The target is a ketopantoate reductase C-terminal domain-containing protein from Actinomycetota.

Target sequence: MDSAGFGGIDSMREEQLRLMNEEINEVIRRRGDRGAAELVPGVEAVMRRYGVPEPATEGLIQWIDKAIASAETTGAG

Starting antibody Fv, numbered sequentially along each chain: VH: DVQLKQSGSSLVQPSQSLSVTCTVSGFSLTSYGVHWVRQSPGKGLEWLGVIWSNGSTVYNAAFISRLSITKDNSKSQVFFKMNSLQARDTAIYYCARDPSSFYFSSTLDYWGQGTSVTVSS VL: DIQVTQTPSSLSASLGGKVTITCKTSQDNLINLAWYQHKPGKGPRLLIHYASDLHPGIPSRFSGSGSGRDYSFSISNLEPEDIATYYCLQTTFPLTFGGGTKLEIK

The two are predicted to dock like this:
Amino acid sequence: MDSAGFGGIDSMREEQLRLMNEEINEVIRRRGDRGAAELVPGVEAVMRRYGVPEPATEGLIQWIDKAIASAETTGAG
Amino acid sequence: DVQLKQSGSSLVQPSQSLSVTCTVSGFSLTSYGVHWVRQSPGKGLEWLGVIWSNGSTVYNAAFISRLSITKDNSKSQVFFKMNSLQARDTAIYYCARDPSSFYFSSTLDYWGQGTSVTVSS
Amino acid sequence: DIQVTQTPSSLSASLGGKVTITCKTSQDNLINLAWYQHKPGKGPRLLIHYASDLHPGIPSRFSGSGSGRDYSFSISNLEPEDIATYYCLQTTFPLTFGGGTKLEIK
């Protein structure tokens, strides 16, 4: 009763969101020379595969820019 | 002004249910998600779940069997219900706004005042 | 799930001084980290989001930095109102808070 009444579907989405985040991280890691705008389609494709709404493009570019800067700092030491 | 105003403190008997209403103002529930977080003496802050603007929910797996988050957009209210409370559920329960539409990452910018819940033994 | 280790658990410092608190995540978390101030009787207050971005209205003596799995948060020029417990939050799902750092001013 509890599971049926309180969203077994939502439990699956938590695990899916975790996996989605791992895939988004991989898009960032495998970027090569690409910038944020060029990575947007790859991030959006991951989000579509997991069935979640995509953020506004401007906000997504901004987030990816920051993620790239973070990854470059980590990689460069 | 963004505000999240929570219903008052509760004393709950073991195995009973907790209900907390979070009434929001200064923003629309059709545009922002709302999360629930609790603070307990033993575990600090714990994330419990979220209801997003489109009405979909995600729950912390440890709570999913006994937790329900719903809302009424027209009343600007989010409803938190947790069943089968035990002593370890004694905590302060918070609602908090998520200003992002990033379903892969969330920030909690405005919080309610908290609802103190004591589960008597 | 991503594990978050926050250190130290408590800290004592002098007025006008500087403190630094760290959070480590069990895997690369990119910019998905935020810092909160929490005082009794109030909801937590967002200080830093996206690892290093100061939230509007927060004094610049609060700062955050970090990359990969290691994140730092600092308060300079400590004031009496900085007495609080501080938390990091890793902002992917499931959201996970650090264990907290209780700051006292001596």

All structures and binding effects here are computed, and only experiments could confirm them.

The first design makes heavy V58→T in CDR-H2, where valine rests against target E14 and L17, and heavy S101→T in CDR-H3, where serine grazes target P55 and A56. Predicted target engagement improves greatly over the starting sequence. Heavy T58 keeps both contacts, packs against target M12 and hydrogen-bonds to its backbone, while heavy T101 stays peripheral. Threonine plausibly suits position 58 because it adds a hydroxyl to valine's shape. This becomes the parent sequence, on which further replacements are made.

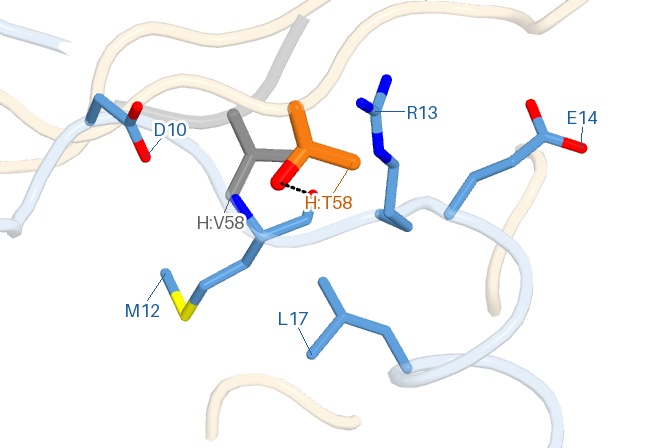
Heavy V58→T near target M12, E14 and L17, with the old side chain gray, the new one orange and the target blue. Throughout, dashed lines are the polar contacts of just the one model drawn; the description keeps to bonds found in a majority of the models.

Next come heavy W52→I and T57→S with light Q27→N and F93→Q. The old residues contact target M12, the D10 and M12 backbone, E22 (faintly) and L17, respectively. The binder is predicted to fall far short of the parent sequence. No reliable pose emerges, though losing two aromatic rings may contribute.

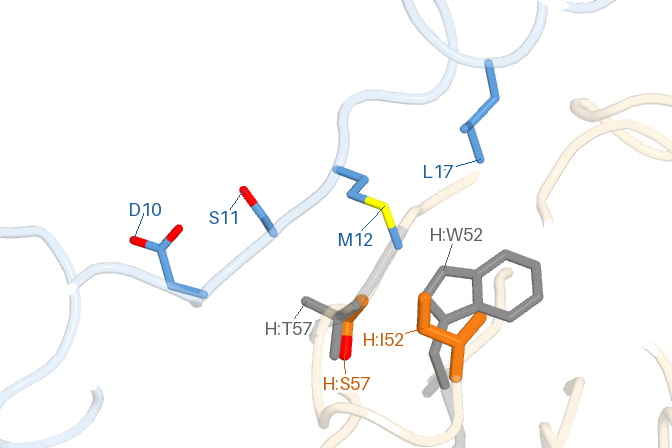
Heavy T57→S and W52→I overlaid on the parent pose, near target D10, S11, M12 and L17.

Heavy T58→V removes the hydroxyl beside target M12, and light F93→Y adds one to the ring touching target L17. For this variant, we'd expect weaker binding than the parent sequence's. Light Y93 retains its contact, but heavy positions 57 and 58 both lose their hydrogen bonds to target M12, which supports a role for the threonine.

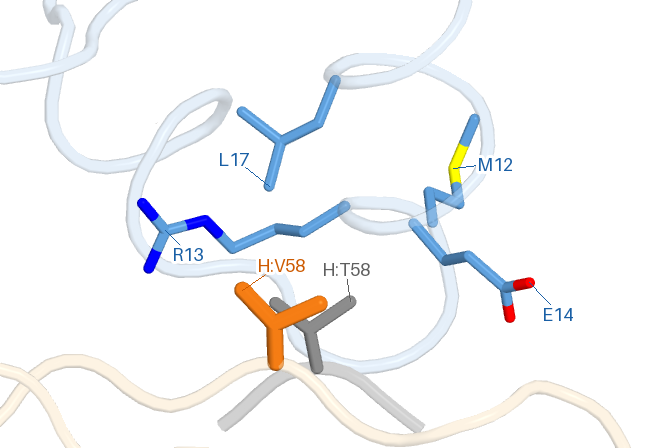
Heavy T58→V near target M12, R13, E14 and L17.

Another design combines heavy T58→S, Y103→W and S105→F with light N32→W. Heavy T58 bonds to target M12, heavy Y103 lies against target M12, V52 and P53, and the other two brush target W63. Together, the replacements greatly weaken the predicted interaction. The pose is uncertain, and three enlarged side chains may crowd the interface.

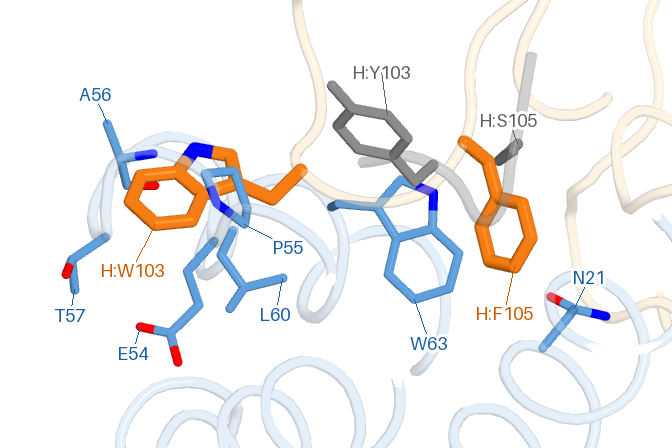
Heavy Y103→W and S105→F overlaid on the parent pose, near target N21, P55, L60 and W63.

Introduce heavy T57→S with light L30→K, I31→F and F93→M, at positions touching target D10/M12, N25/I28, W63/K66/A67 and L17 respectively, and the result is a steep decline in predicted binding. The model finds no convincing placement. Disturbing three hydrophobic light-chain contacts at once is a possible cause.

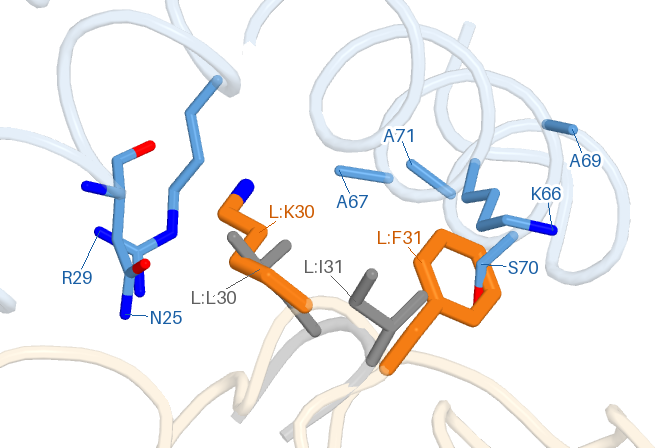
Light L30→K and I31→F overlaid on the parent pose, near target N25, K66, A67 and S70.

Heavy S56→G and T57→I alter residues along the target's D10–M12 loop. With them come heavy Y103→R, whose ring meets target M12, V52 and P53, and light T92→I, which touches target N21. Predicted engagement improves on the parent sequence. Heavy I57 makes a backbone hydrogen bond to target S11, heavy R103 lies against target L17 and V52, and light I92 reaches target R18 as well as N21. Broader packing may help, though no replacement is isolated. All four carry forward.

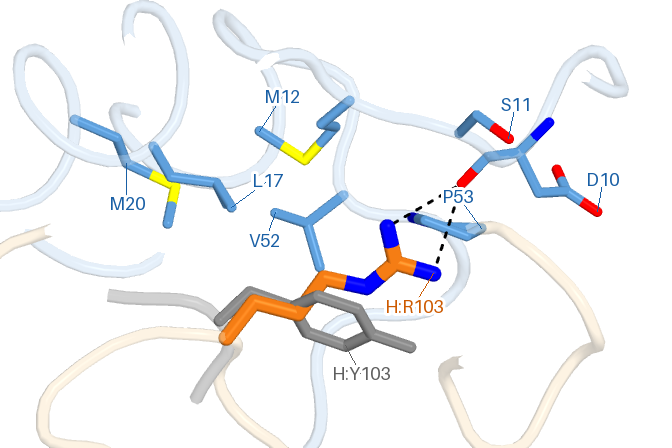
Heavy Y103→R near target M12, L17, V52 and P53.

The next replacements are heavy T58→L, Y59→D and F102→Y with light D28→L. Heavy T58 bonds to target M12, heavy Y59 grazes target E14, heavy F102 nestles among target M47, G59, L60 and W63, and light D28 forms a salt bridge with target R29. The binder is predicted to underperform the parent sequence badly. It has no dependable pose, perhaps because it drops polar contacts and puts a hydroxyl in a greasy site.

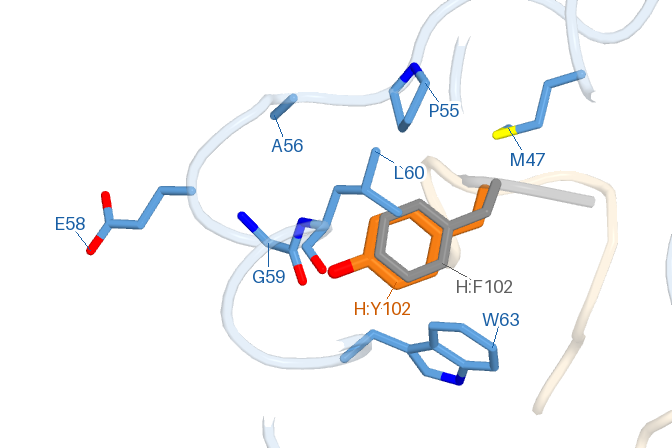
Heavy F102→Y near target M47, G59, L60 and W63.

Heavy S100→D and light N29→L and L33→F change residues with no steady target contact, while light T91→N changes one that skims target N21. We'd expect stronger binding than the parent sequence's. The new side chains hardly meet the target, so their contacts don't explain the gain. They may reshape the loops: heavy F104 gains a backbone hydrogen bond to target N21 and heavy F102 reaches target P55, although the light D28 salt bridge is lost. This becomes the parent sequence.

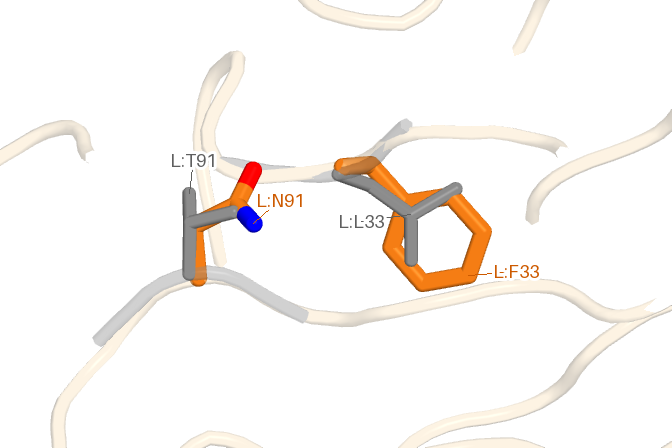
Light T91→N and L33→F, with no target residue close enough to draw.

Heavy G56→A and F104→Y are joined by light D28→R and N32→K. Heavy G56 skirts target I9–S11, heavy F104 sits among target M20, N21, I24, M47 and W63, and light D28 and N32 hydrogen-bond to target R29 and N25. This combination sharply weakens the modelled interaction. No pose is trustworthy, but added positive charge near target R29 could be unfavorable.

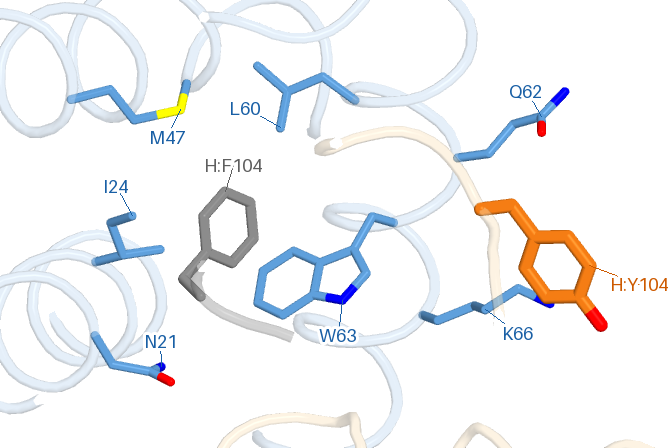
Heavy F104→Y overlaid on the parent pose, near target N21, I24, M47 and W63.

Try heavy G56→D, I57→T and R103→Y with light I92→T, where the old residues meet target I9–S11, S11, P53 and R18/N21 respectively, and predicted binding declines. Heavy D56 bonds to the target I9 backbone, heavy T57 bonds to target M12, and heavy Y103 covers target I9, V52 and P53, but light T92 loses target R18. Three replacements undo part of an earlier gain, and the new contacts apparently don't compensate.

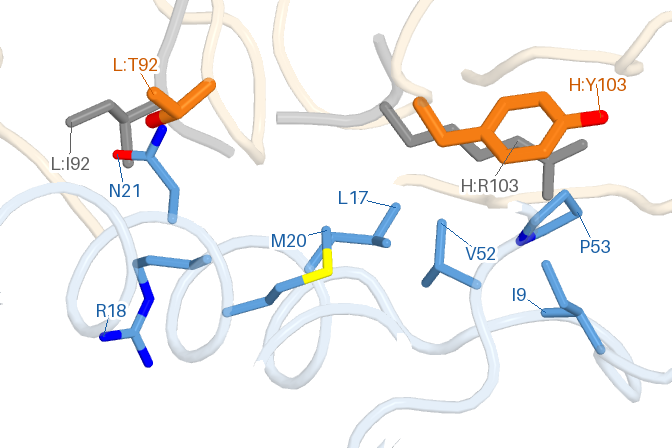
Heavy R103→Y and light I92→T near target I9, R18, N21, V52 and P53.

Heavy F104→Y, at the ring bordered by target M20, I24, M47 and W63, is now paired with light L29→N, which barely reaches target R29. Predicted engagement is far below the parent sequence's. Heavy Y104 hydrogen-bonds to target N21 but loses M47, the binder shifts, and heavy T58 loses target M12, E14 and L17. Earlier parents tolerated light N29, so a hydroxyl in this hydrophobic site is the likelier cause.

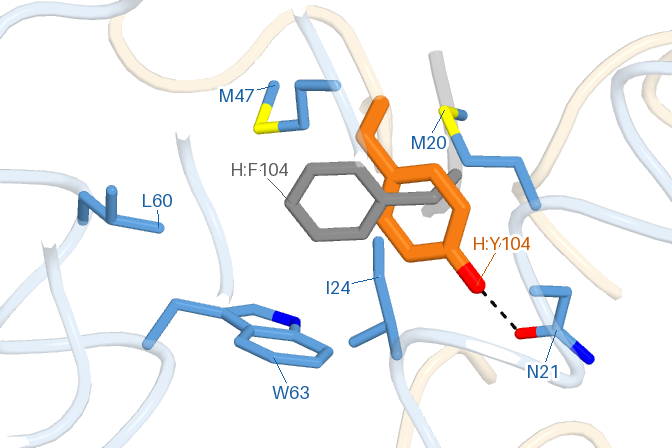
Heavy F104→Y near target M20, N21, I24, M47 and W63.

Heavy G56→D, R103→K and F104→M accompany light F93→K. The old residues touch target I9–S11 (lightly), P53, the patch around I24 and W63, and L17, respectively. The binder is predicted to trail the parent sequence by a wide margin. In a shifted pose, heavy M104 keeps only target I24 and W63, and light K93 leaves target L17. Flexible chains probably cover these surfaces less well than rings.

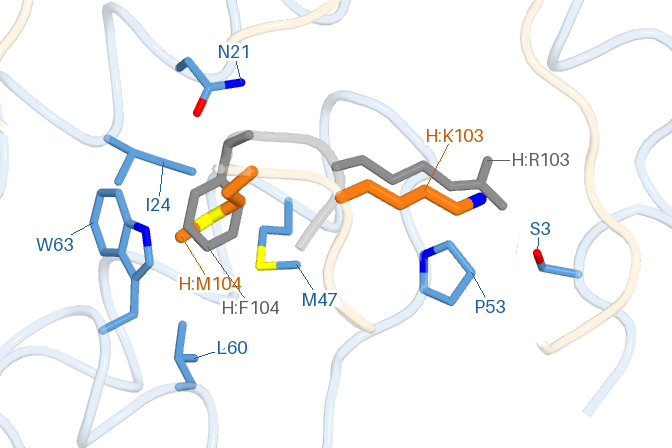
Heavy F104→M and R103→K near target N21, I24, M47, P53 and W63.

Heavy F102→S and F104→A remove the ring against target P55, G59, L60 and W63 and the ring against target M20, N21, I24, M47 and W63. We'd expect much weaker binding than the parent sequence's. Heavy S102 contacts only target M47, and heavy A104 barely reaches its neighbors. The pair appears to supply essential hydrophobic bulk, though their shares can't be separated.

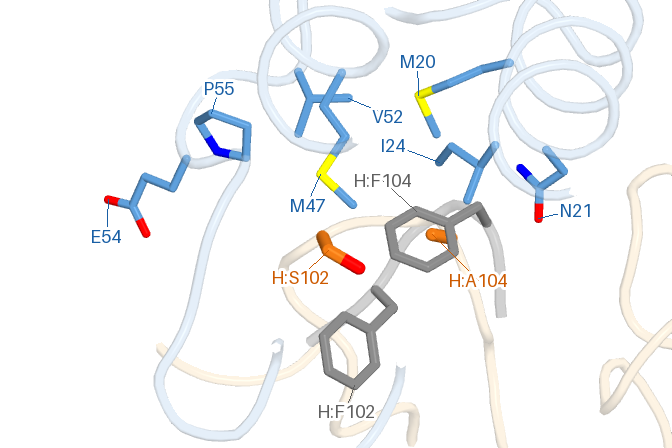
Heavy F104→A and F102→S near target M20, I24, M47 and P55.

A further design has heavy G56→R, T101→Y and F102→K with light N32→H. The first two positions graze target I9–S11 and P55, heavy F102 packs against target L60 and W63, and light N32 bonds to target N25. These replacements severely weaken the predicted interaction. The pose is unresolved, but burying lysine in place of phenylalanine would likely be costly.

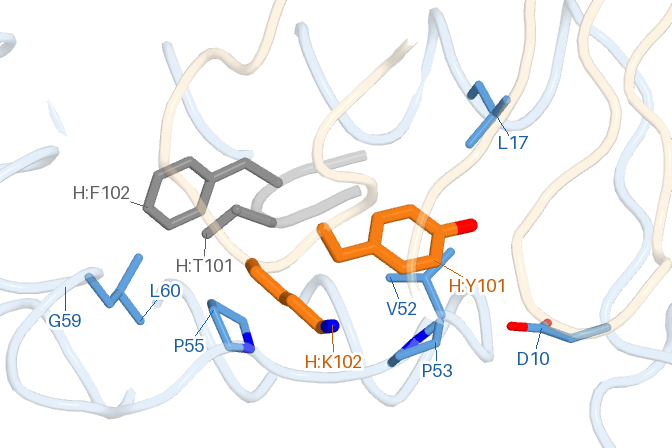
Heavy F102→K and T101→Y overlaid on the parent pose, near target P53, P55, G59 and L60.

Make heavy R103→T, where arginine lies against target P53, and heavy S105→L, where serine hydrogen-bonds to target W63, and predicted binding drops. Heavy T103 touches target V52 instead. Heavy L105 still packs against target W63 but has no hydroxyl to bond with, and heavy F104 loses its bond to target N21. These lost polar contacts may account for the decline.

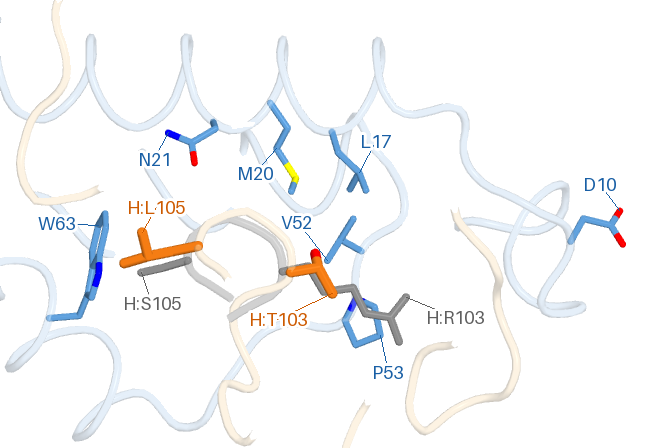
Heavy R103→T and S105→L near target N21, V52, P53 and W63.

Heavy N54→Q and G55→P change residues brushing target I9, heavy F102→K replaces the ring against target L60 and W63, and light L29→I sits at the edge of target R29. Predicted engagement falls far below the parent sequence's. No credible pose results. The lysine is again suspect, and proline may distort CDR-H2.

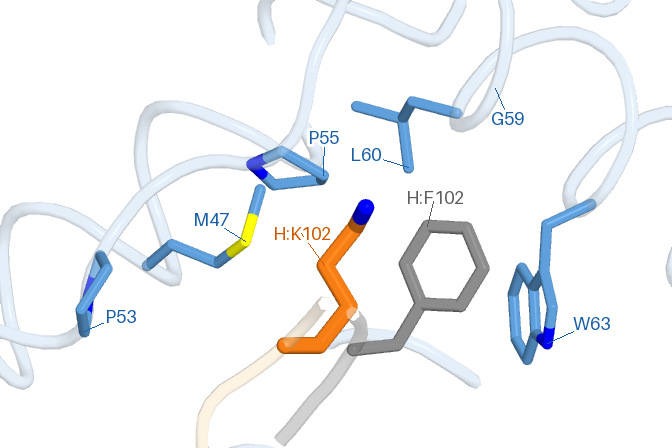
Heavy F102→K overlaid on the parent pose, near target P55, G59, L60 and W63.

Heavy F102→L comes with light L29→I, L30→I and F93→R. The old residues meet target P55/G59/L60/W63, R29 (faintly), N25/I28/S70/A71 and L17, respectively. The binder is predicted to do far worse than the parent sequence. The pose moves: heavy L102 keeps only target P55 and W63, light I30 loses target I28, S70 and A71, and light R93 trades target L17 for I9. Shape seems to matter as well as hydrophobicity.

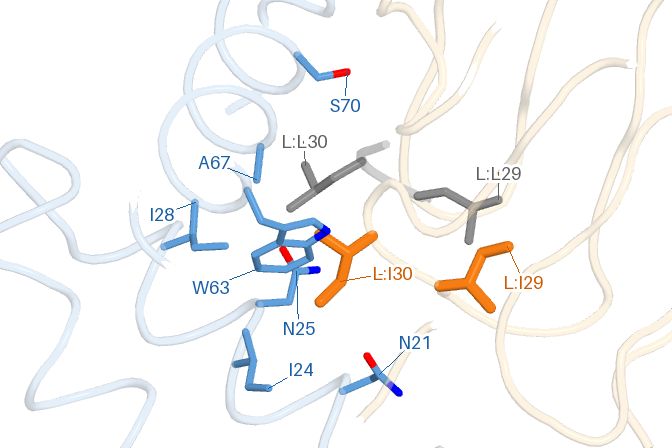
Light L30→I and L29→I near target N25, I28, W63 and S70.

Heavy S105→A is combined with light L29→M, I31→Q and F93→Y. Heavy S105 bonds to target W63, light L29 grazes target R29, light I31 rests on target W63 and K66, and light F93 covers target L17. We'd expect binding far weaker than the parent sequence's. Placement is uncertain, though changing two partners of target W63 may be responsible.

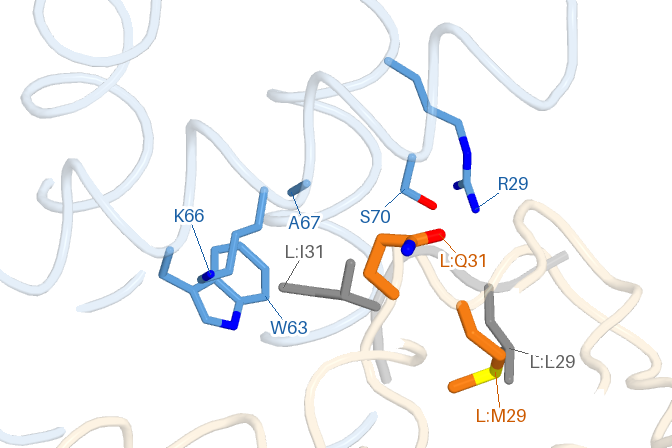
Light I31→Q and L29→M overlaid on the parent pose, near target R29, W63 and K66.

The best design overall carries heavy S56→G, T57→I, V58→T, S100→D, S101→T and Y103→R with light N29→L, L33→F, T91→N and T92→I. Its interface is confidently modelled, and it is predicted to bind far better than the start.

Final sequence: VH: DVQLKQSGSSLVQPSQSLSVTCTVSGFSLTSYGVHWVRQSPGKGLEWLGVIWSNGGITYNAAFISRLSITKDNSKSQVFFKMNSLQARDTAIYYCARDPDTFRFSSTLDYWGQGTSVTVSS VL: DIQVTQTPSSLSASLGGKVTITCKTSQDLLINFAWYQHKPGKGPRLLIHYASDLHPGIPSRFSGSGSGRDYSFSISNLEPEDIATYYCLQNIFPLTFGGGTKLEIK

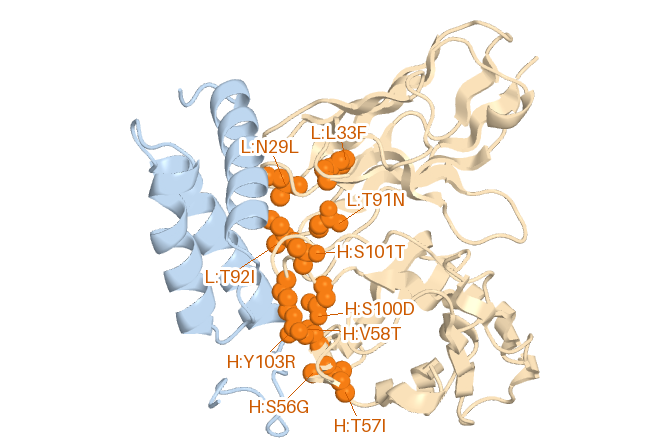
The final complex, with the target pale blue, the binder pale orange and side chains that differ from the start as orange spheres.

The predictions favor phenylalanines at heavy 102 and 104, filling the hydrophobic surface formed by target M20, I24, M47, L60 and W63. They also favor small hydroxyl side chains nearby: serine at heavy 105 for target W63, and threonine at heavy 58 for the target M12 backbone. On the light chain, the preferred design uses hydrophobic L30, I31, I92 and F93 against the target's helices, with N32 bonding to target N25 and D53 pairing with target K66.

The modelling argues against shrinking the two heavy-chain rings, adding hydroxyls to them, or placing charges at heavy 102 or light 93. Residues with little target contact are worth varying, since they may position the loops. Because replacements were always made in groups, each single-position preference remains an inference.